The binder covers a surface made of a loop, nearby strand and loop segments, and one face of an arginine-rich helix. This surface belongs to a bacterial HotDog ACOT-type domain-containing protein, and the binder is a nanobody. All structures and outcomes here are computed predictions, unconfirmed by experiment.

Target sequence: MDFREPIMVGELVIMKASVNWVGRTSMEVGVRVESENILTGVRRHTNSCYTTFVALDASGTPTEVPALVCQTAEERRRNGAGAERRRLRLAERDAERMRQRQ

Starting nanobody: QVQLQESGGGLVQAGGSLRLSCAASGSSISDYDVGWYRQAPGKQRELVAHSTYHDNLNYADSVKGRFTISRDNAKNTVYLQMNSLKPEDTAVYYCNAIDDRGGYYGTQYWGQGTQVTVSS

The predicted pose of the binder on its target:
Amino acid sequence: MDFREPIMVGELVIMKASVNWVGRTSMEVGVRVESENILTGVRRHTNSCYTTFVALDASGTPTEVPALVCQTAEERRRNGAGAERRRLRLAERDAERMRQRQ
Amino acid sequence: QVQLQESGGGLVQAGGSLRLSCAASGSSISDYDVGWYRQAPGKQRELVAHSTYHDNLNYADSVKGRFTISRDNAKNTVYLQMNSLKPEDTAVYYCNAIDDRGGYYGTQYWGQGTQVTVSS
């Protein structure tokens, strides 16, 4: 998690979460972090982070997640960006596995 | 384990069309997120089109409106219909499948690639 801008003492921290993409058993949740100056009401975007979650059943086994329905252009944009982050993460993992075998 | 084999590449004039096929064996493509990627000489591999297990579709901006990904589960085949081809579409096209039934990283499978060359 990298902060783009500092959060100042006395500001309200606002965290907004959305499901960006959904695979078969996994999904990406994006969190947008904003700060608000409580005296002026001005909000600014301070950070975003992306986390992959795996759905598990009661026995701890990966299970199917529901389909994601994207209704707006912004939801579709987030979905596409999330799918690309997934691909890049898997490519990096595969490259690391190759180095460890050497 | 799924094995992927692309076909349908070749030389085509600008403005033409091609349909790429990706035949899968060893496992059913209905279990996978599937996609098409391409790599031009001296460039990084880039997403062209992606269809999730739930058939949620994503396209690169450069191909939206011209390319269509689909799958035929009965033939165990993924397709890429490419219309209004441009010289910039020249690349090796790769079929990709991701199986995430086993956890958060998933397992990627790639085909060998098929060359598409678009002449002006």

Numbering runs sequentially along each chain and follows no antibody scheme. Every mutation is in the nanobody, and each variant is made from, and compared with, the best design so far.

## Variant 1

Q: What does T52N+N56W do in CDR2?

A: Computed binding goes down. Originally, binder T52 only grazes target V22, and binder N56 brushes target L68, C70 and N79. The variant cannot be placed reliably, and such light contacts do not explain the loss.

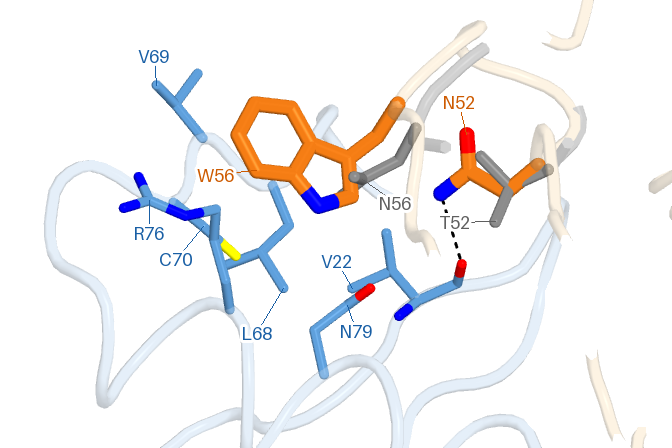
T52N+N56W near target V22, L68, C70 and N79, with old side chains gray, new ones orange and target residues blue. In every panel, a dashed line is a polar contact in that particular model; the description keeps to bonds found in a majority of the models.

## Variant 2

Q: How does D100S in CDR3 fare?

A: It is less likely to bind, by the model. Binder D100 hydrogen-bonds to target S26 and the backbone of target R24 and T25, and forms a salt bridge with target R86. The variant has no dependable pose, but a short, neutral serine probably cannot sustain this network.

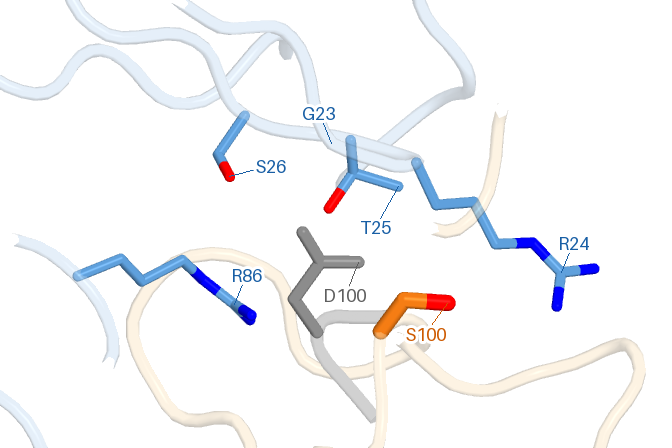
D100S beside target R24, T25, S26 and R86.

## Variant 3

Q: What follows from G106S, further along CDR3?

A: Computed binding stays about level, and the mutation is not kept. Glycine and serine both hydrogen-bond to target R93 through their backbone, which may explain the tolerance. New contacts from binder Y104 to target R93 and binder W110 to target R87 bring no clear gain.

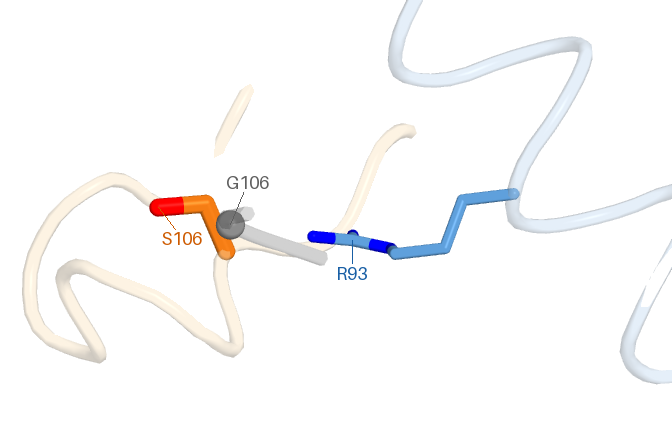
G106S beside target R93.

## Variant 4

Q: What about D31Y+Y53T, spanning CDR1 and CDR2?

A: The pair lowers computed binding. Binder D31 forms a salt bridge with target R24, while binder Y53 lies against target R24 and E64 and hydrogen-bonds to the latter. The new arrangement is uncertain; losing either the charge or the ring beside that arginine could be responsible.

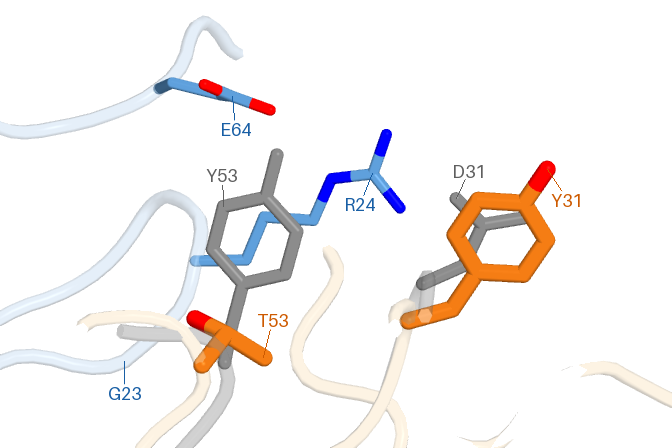
D31Y+Y53T near target R24 and E64.

## Variant 5

Q: Where does H54K+Y104F, in CDR2 and CDR3, take the design?

A: Computed binding drops sharply. Binder H54 hydrogen-bonds to the backbone of target V65 and rests on target A67, whereas binder Y104 only skims target V54. No reliable pose emerges. Lysine is the likelier culprit, adding positive charge near an arginine-rich surface, but the two effects cannot be separated.

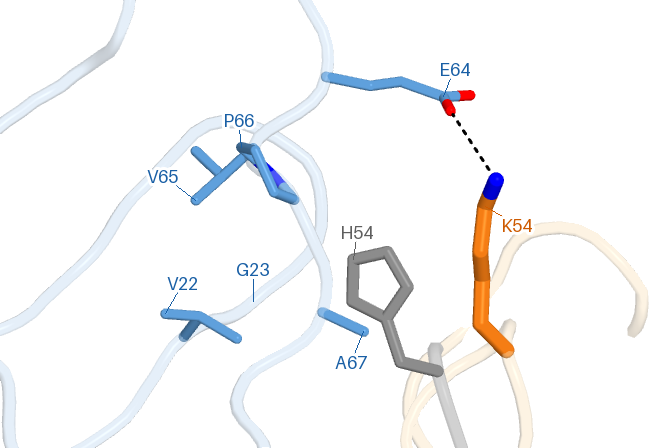
H54K near target V65, P66 and A67.

## Variant 6

Q: What is the effect of N58H in CDR2?

A: The design is about as likely to bind, by the model, so asparagine stays. Its hydrogen bond to target N79 gives way to histidine packing against target G80, apparently an even trade.

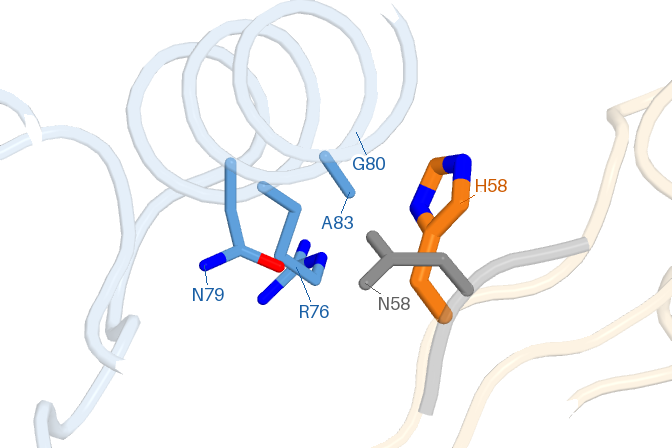
N58H beside target N79 and G80.

## Variant 7

Q: How does T52S+D100Q, in CDR2 and CDR3, compare?

A: Computed binding falls. Binder T52 has little contact to lose, while binder D100 holds the target loop at R24 and T25. The model cannot settle on a pose. With serine also unfavorable at 100, aspartate's charge and length probably matter, though T52S may contribute.

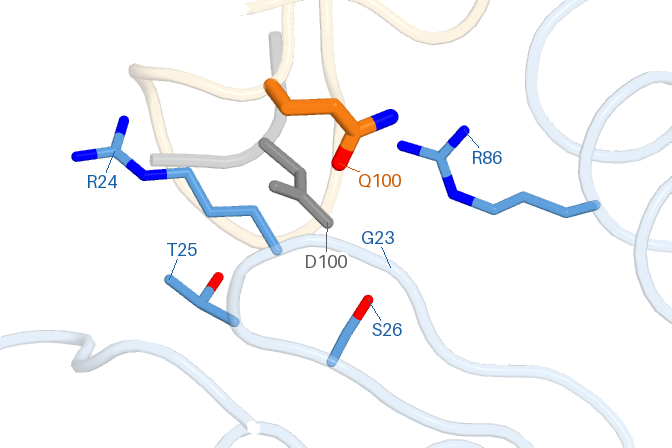
D100Q beside target R24, T25, S26 and R86.

## Variant 8

Q: What happens with Y53T+Y105D, also in CDR2 and CDR3?

A: By the model, this variant is less likely to bind. Binder Y53 lies against target R24 and E64, and binder Y105 against target R93. Aromatic rings pack well along arginine, so either loss could matter, although the new contacts are unresolved.

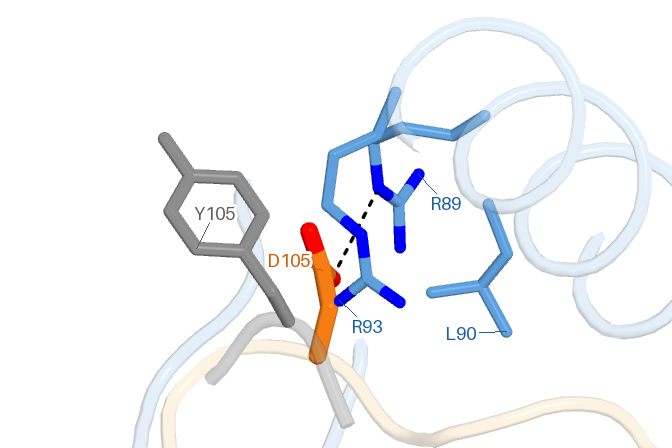
Y105D near target R89, L90 and R93.

## Variant 9

Q: What comes of G103L+G106Y in CDR3?

A: Computed binding goes down steeply. Binder G103 lightly touches target T25, V54 and P62, and the backbone of binder G106 bonds to target R93. The variant finds no convincing placement. Two bulky side chains may crowd the interface or restrict the loop's shape.

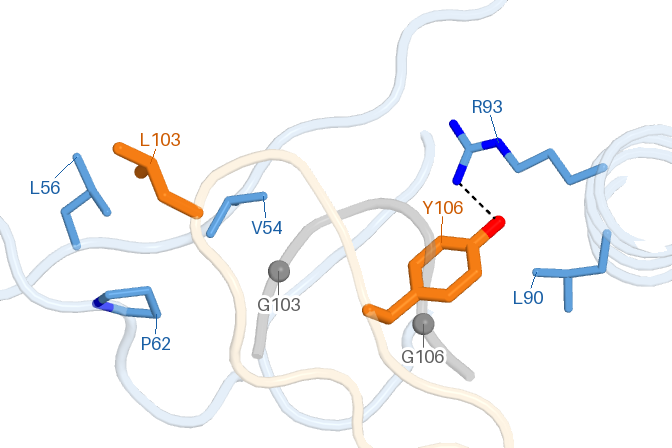
G103L+G106Y near target V54, P62, L90 and R93.

## Variant 10

Q: And H54D in CDR2?

A: It reduces computed binding. The mutation removes the ring that meets target V65 and A67, and no trustworthy pose results. Since variants with either charge here lose ground, histidine's shape and hydrogen bonding may matter more than charge.

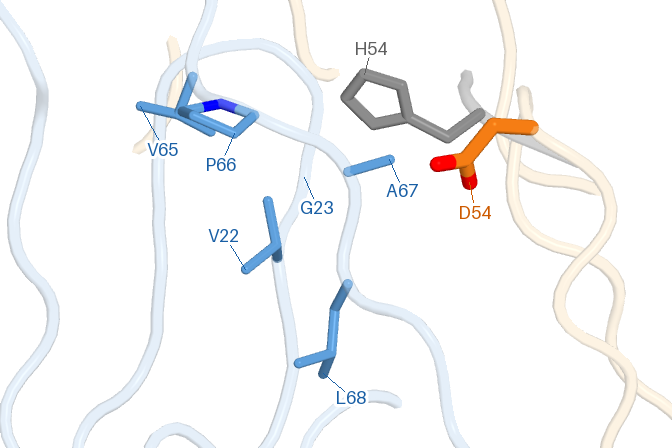
H54D near target V65, A67 and L68.

## Variant 11

Q: What does G103S do in CDR3?

A: Computed binding hardly moves, and the starting nanobody remains the best design so far. Glycine's faint contacts with target T25, V54 and P62 give way to a serine with no consistent partner. A small side chain seems tolerable here but adds nothing.

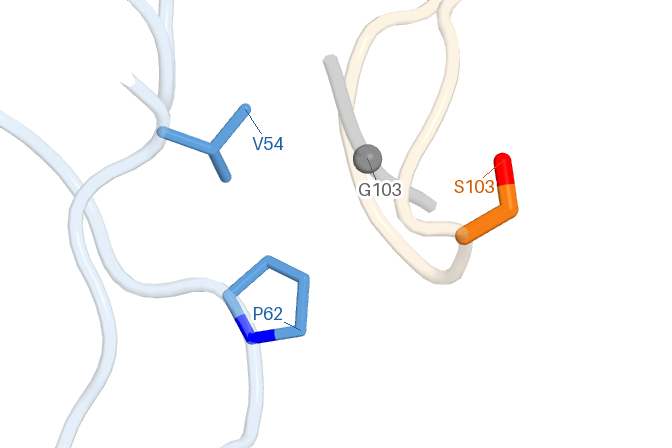
G103S near target V54 and P62.

## Variant 12

Q: How does the design respond to R101W in CDR3?

A: Computed binding goes up, making this the best design so far. Binder R101 sits against target R24, putting positive charges together. Tryptophan keeps that packing and extends it to target T25, and relief of repulsion probably contributes.

Elsewhere, binder Y37 gains a hydrogen bond to target R87, and binder H54 reaches target V22. At target R24, binder D31 trades a backbone hydrogen bond for packing, while binder D100 loses its packing.

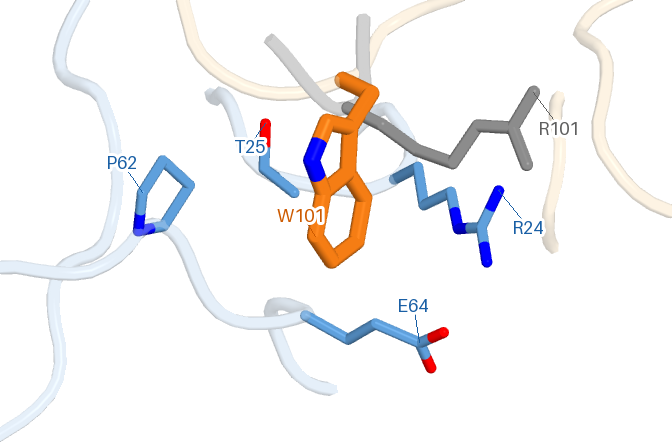
R101W beside target R24 and T25.

## Variant 13

Q: What is the result of T52W+W101I, in CDR2 and CDR3?

A: The design is far more likely to bind, by the model, and both mutations are carried forward. Where threonine only grazes target V22, binder W52 nestles against target W21, V22, G23, N79, A83 and R86 and hydrogen-bonds to N79. Its broad ring bridges strand and helix, plausibly filling space that threonine leaves empty. Binder I101 still lies against target R24 and is likewise uncharged.

Binder D33 gains packing with target R86, and binder N58 bonds to the backbone of target R76, although binder K64 now brings a like charge near that arginine. The contacts that binder D31, Y37 and H54 gained with R101W disappear. W52 looks like the main contributor, but no variant isolates it.

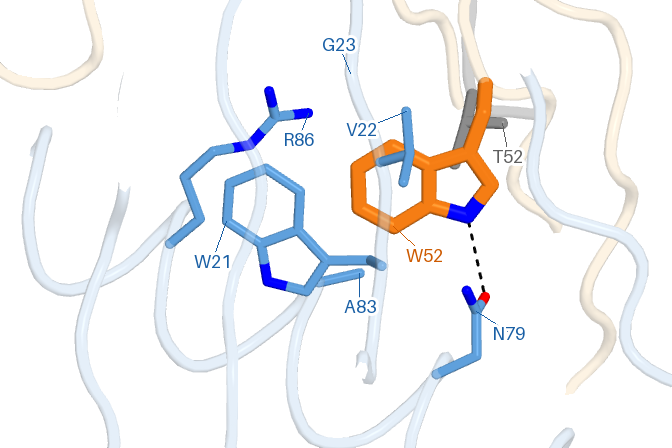
T52W among target W21, V22, G23, N79, A83 and R86.

## Variant 14

Q: What does H54V+G103Y bring to CDR2 and CDR3?

A: A large fall in computed binding. Binder V54 still touches target A67 but loses histidine's hydrogen bond to the backbone of target V65. Binder Y103, replacing a glycine with only glancing contacts, meets target L56 and P62 and bonds to the backbone of target G60.

Binder D100 gains a salt bridge to target R86, absent in the best design so far, while binder Q108 loses its bond to the backbone of target R87. Lost hydrogen bonds or loop strain may outweigh the additions.

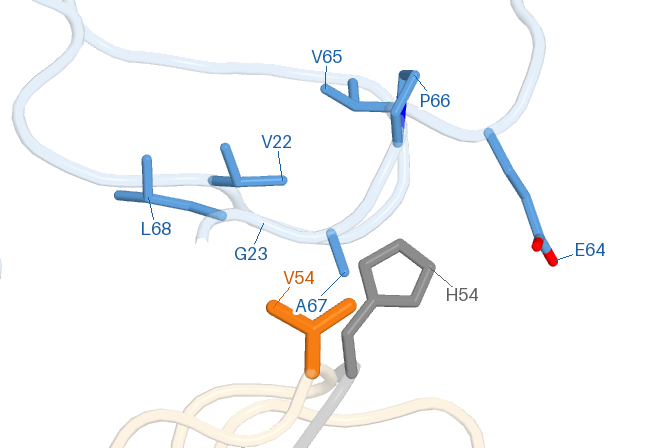
H54V near target V65, P66 and A67.

## Variant 15

Q: How does Q108T, late in CDR3, turn out?

A: It is much less likely to bind, by the model. In the best design so far, binder Q108 lies along target R87 and L90 and hydrogen-bonds to the R87 backbone. The variant's placement is uncertain, but the shorter, branched threonine probably cannot reach as far.

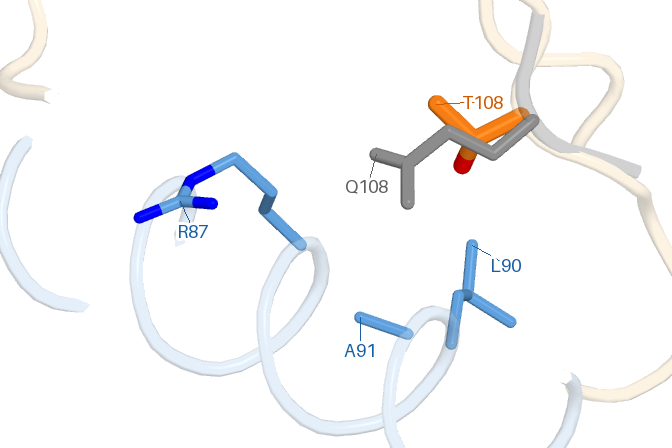
Q108T laid onto the earlier design's pose, near target R87, L90 and A91.

## Variant 16

Q: What happens with W52T+Q108E, in CDR2 and CDR3?

A: Computed binding goes down a long way. Threonine at binder position 52 only brushes target W21, V22 and N79, giving up tryptophan's broad packing and hydrogen bond. Binder E108 forms a salt bridge with target R87 but loses glutamine's bond to that residue's backbone and its contact with target L90.

Among other shifts, binder D33 stops packing against target R86, and binder Y37 gains a hydrogen bond to target E84. The result fits an important role for W52, though Q108E may share the cost.

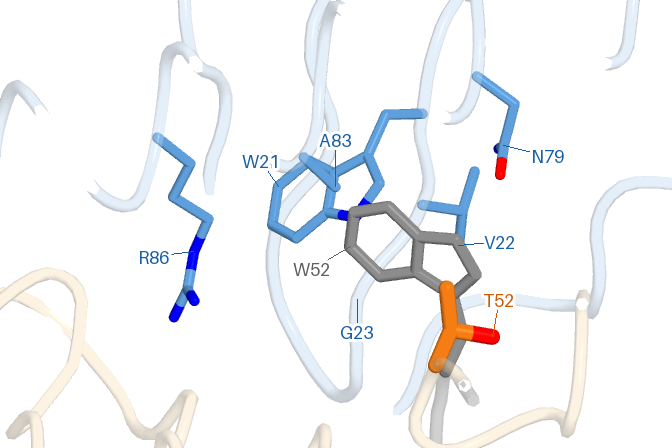
W52T among target W21, V22, N79, A83 and R86.

## What this target wants

The best design overall is variant 13, which differs from the start by T52W+R101I. Its computed binding is far higher, and its predicted interface is moderately confident.

Final sequence: QVQLQESGGGLVQAGGSLRLSCAASGSSISDYDVGWYRQAPGKQRELVAHSWYHDNLNYADSVKGRFTISRDNAKNTVYLQMNSLKPEDTAVYYCNAIDDIGGYYGTQYWGQGTQVTVSS

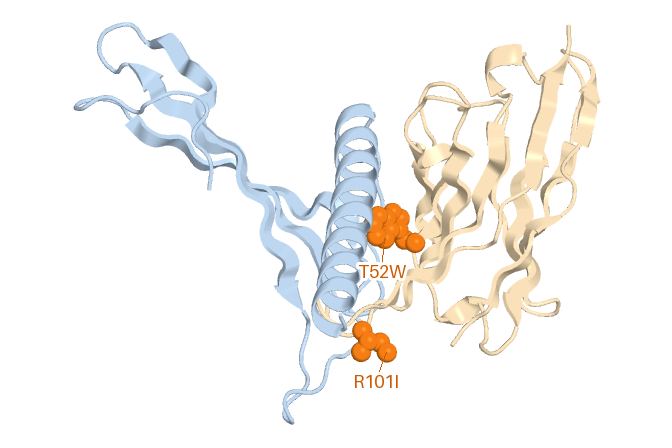
The final complex, with the target pale blue, the binder pale orange and the side chains changed by T52W+R101I as orange spheres.

In CDR2, the predictions favor tryptophan at 52 between the target's strand and helix, tyrosine at 53 against target R24 and E64, and histidine at 54 bonding to the backbone of target V65.

Around target R24, they favor acidic binder residues: D31 and D99 for salt bridges, and D100 for hydrogen bonds along the loop. An uncharged, hydrophobic side chain suits binder position 101. Along the helix, binder D33 pairs with target R86, binder I98 covers target R86 and L90, and the long, polar binder Q108 reaches target R87, joined by framework Y37 and W110.

The predictions argue against positive charge at binder position 101, replacing H54 or D100, and shortening Q108. Binder positions 103 and 106 tolerate serine but are probably best kept small, although bulky residues there appear only alongside other mutations.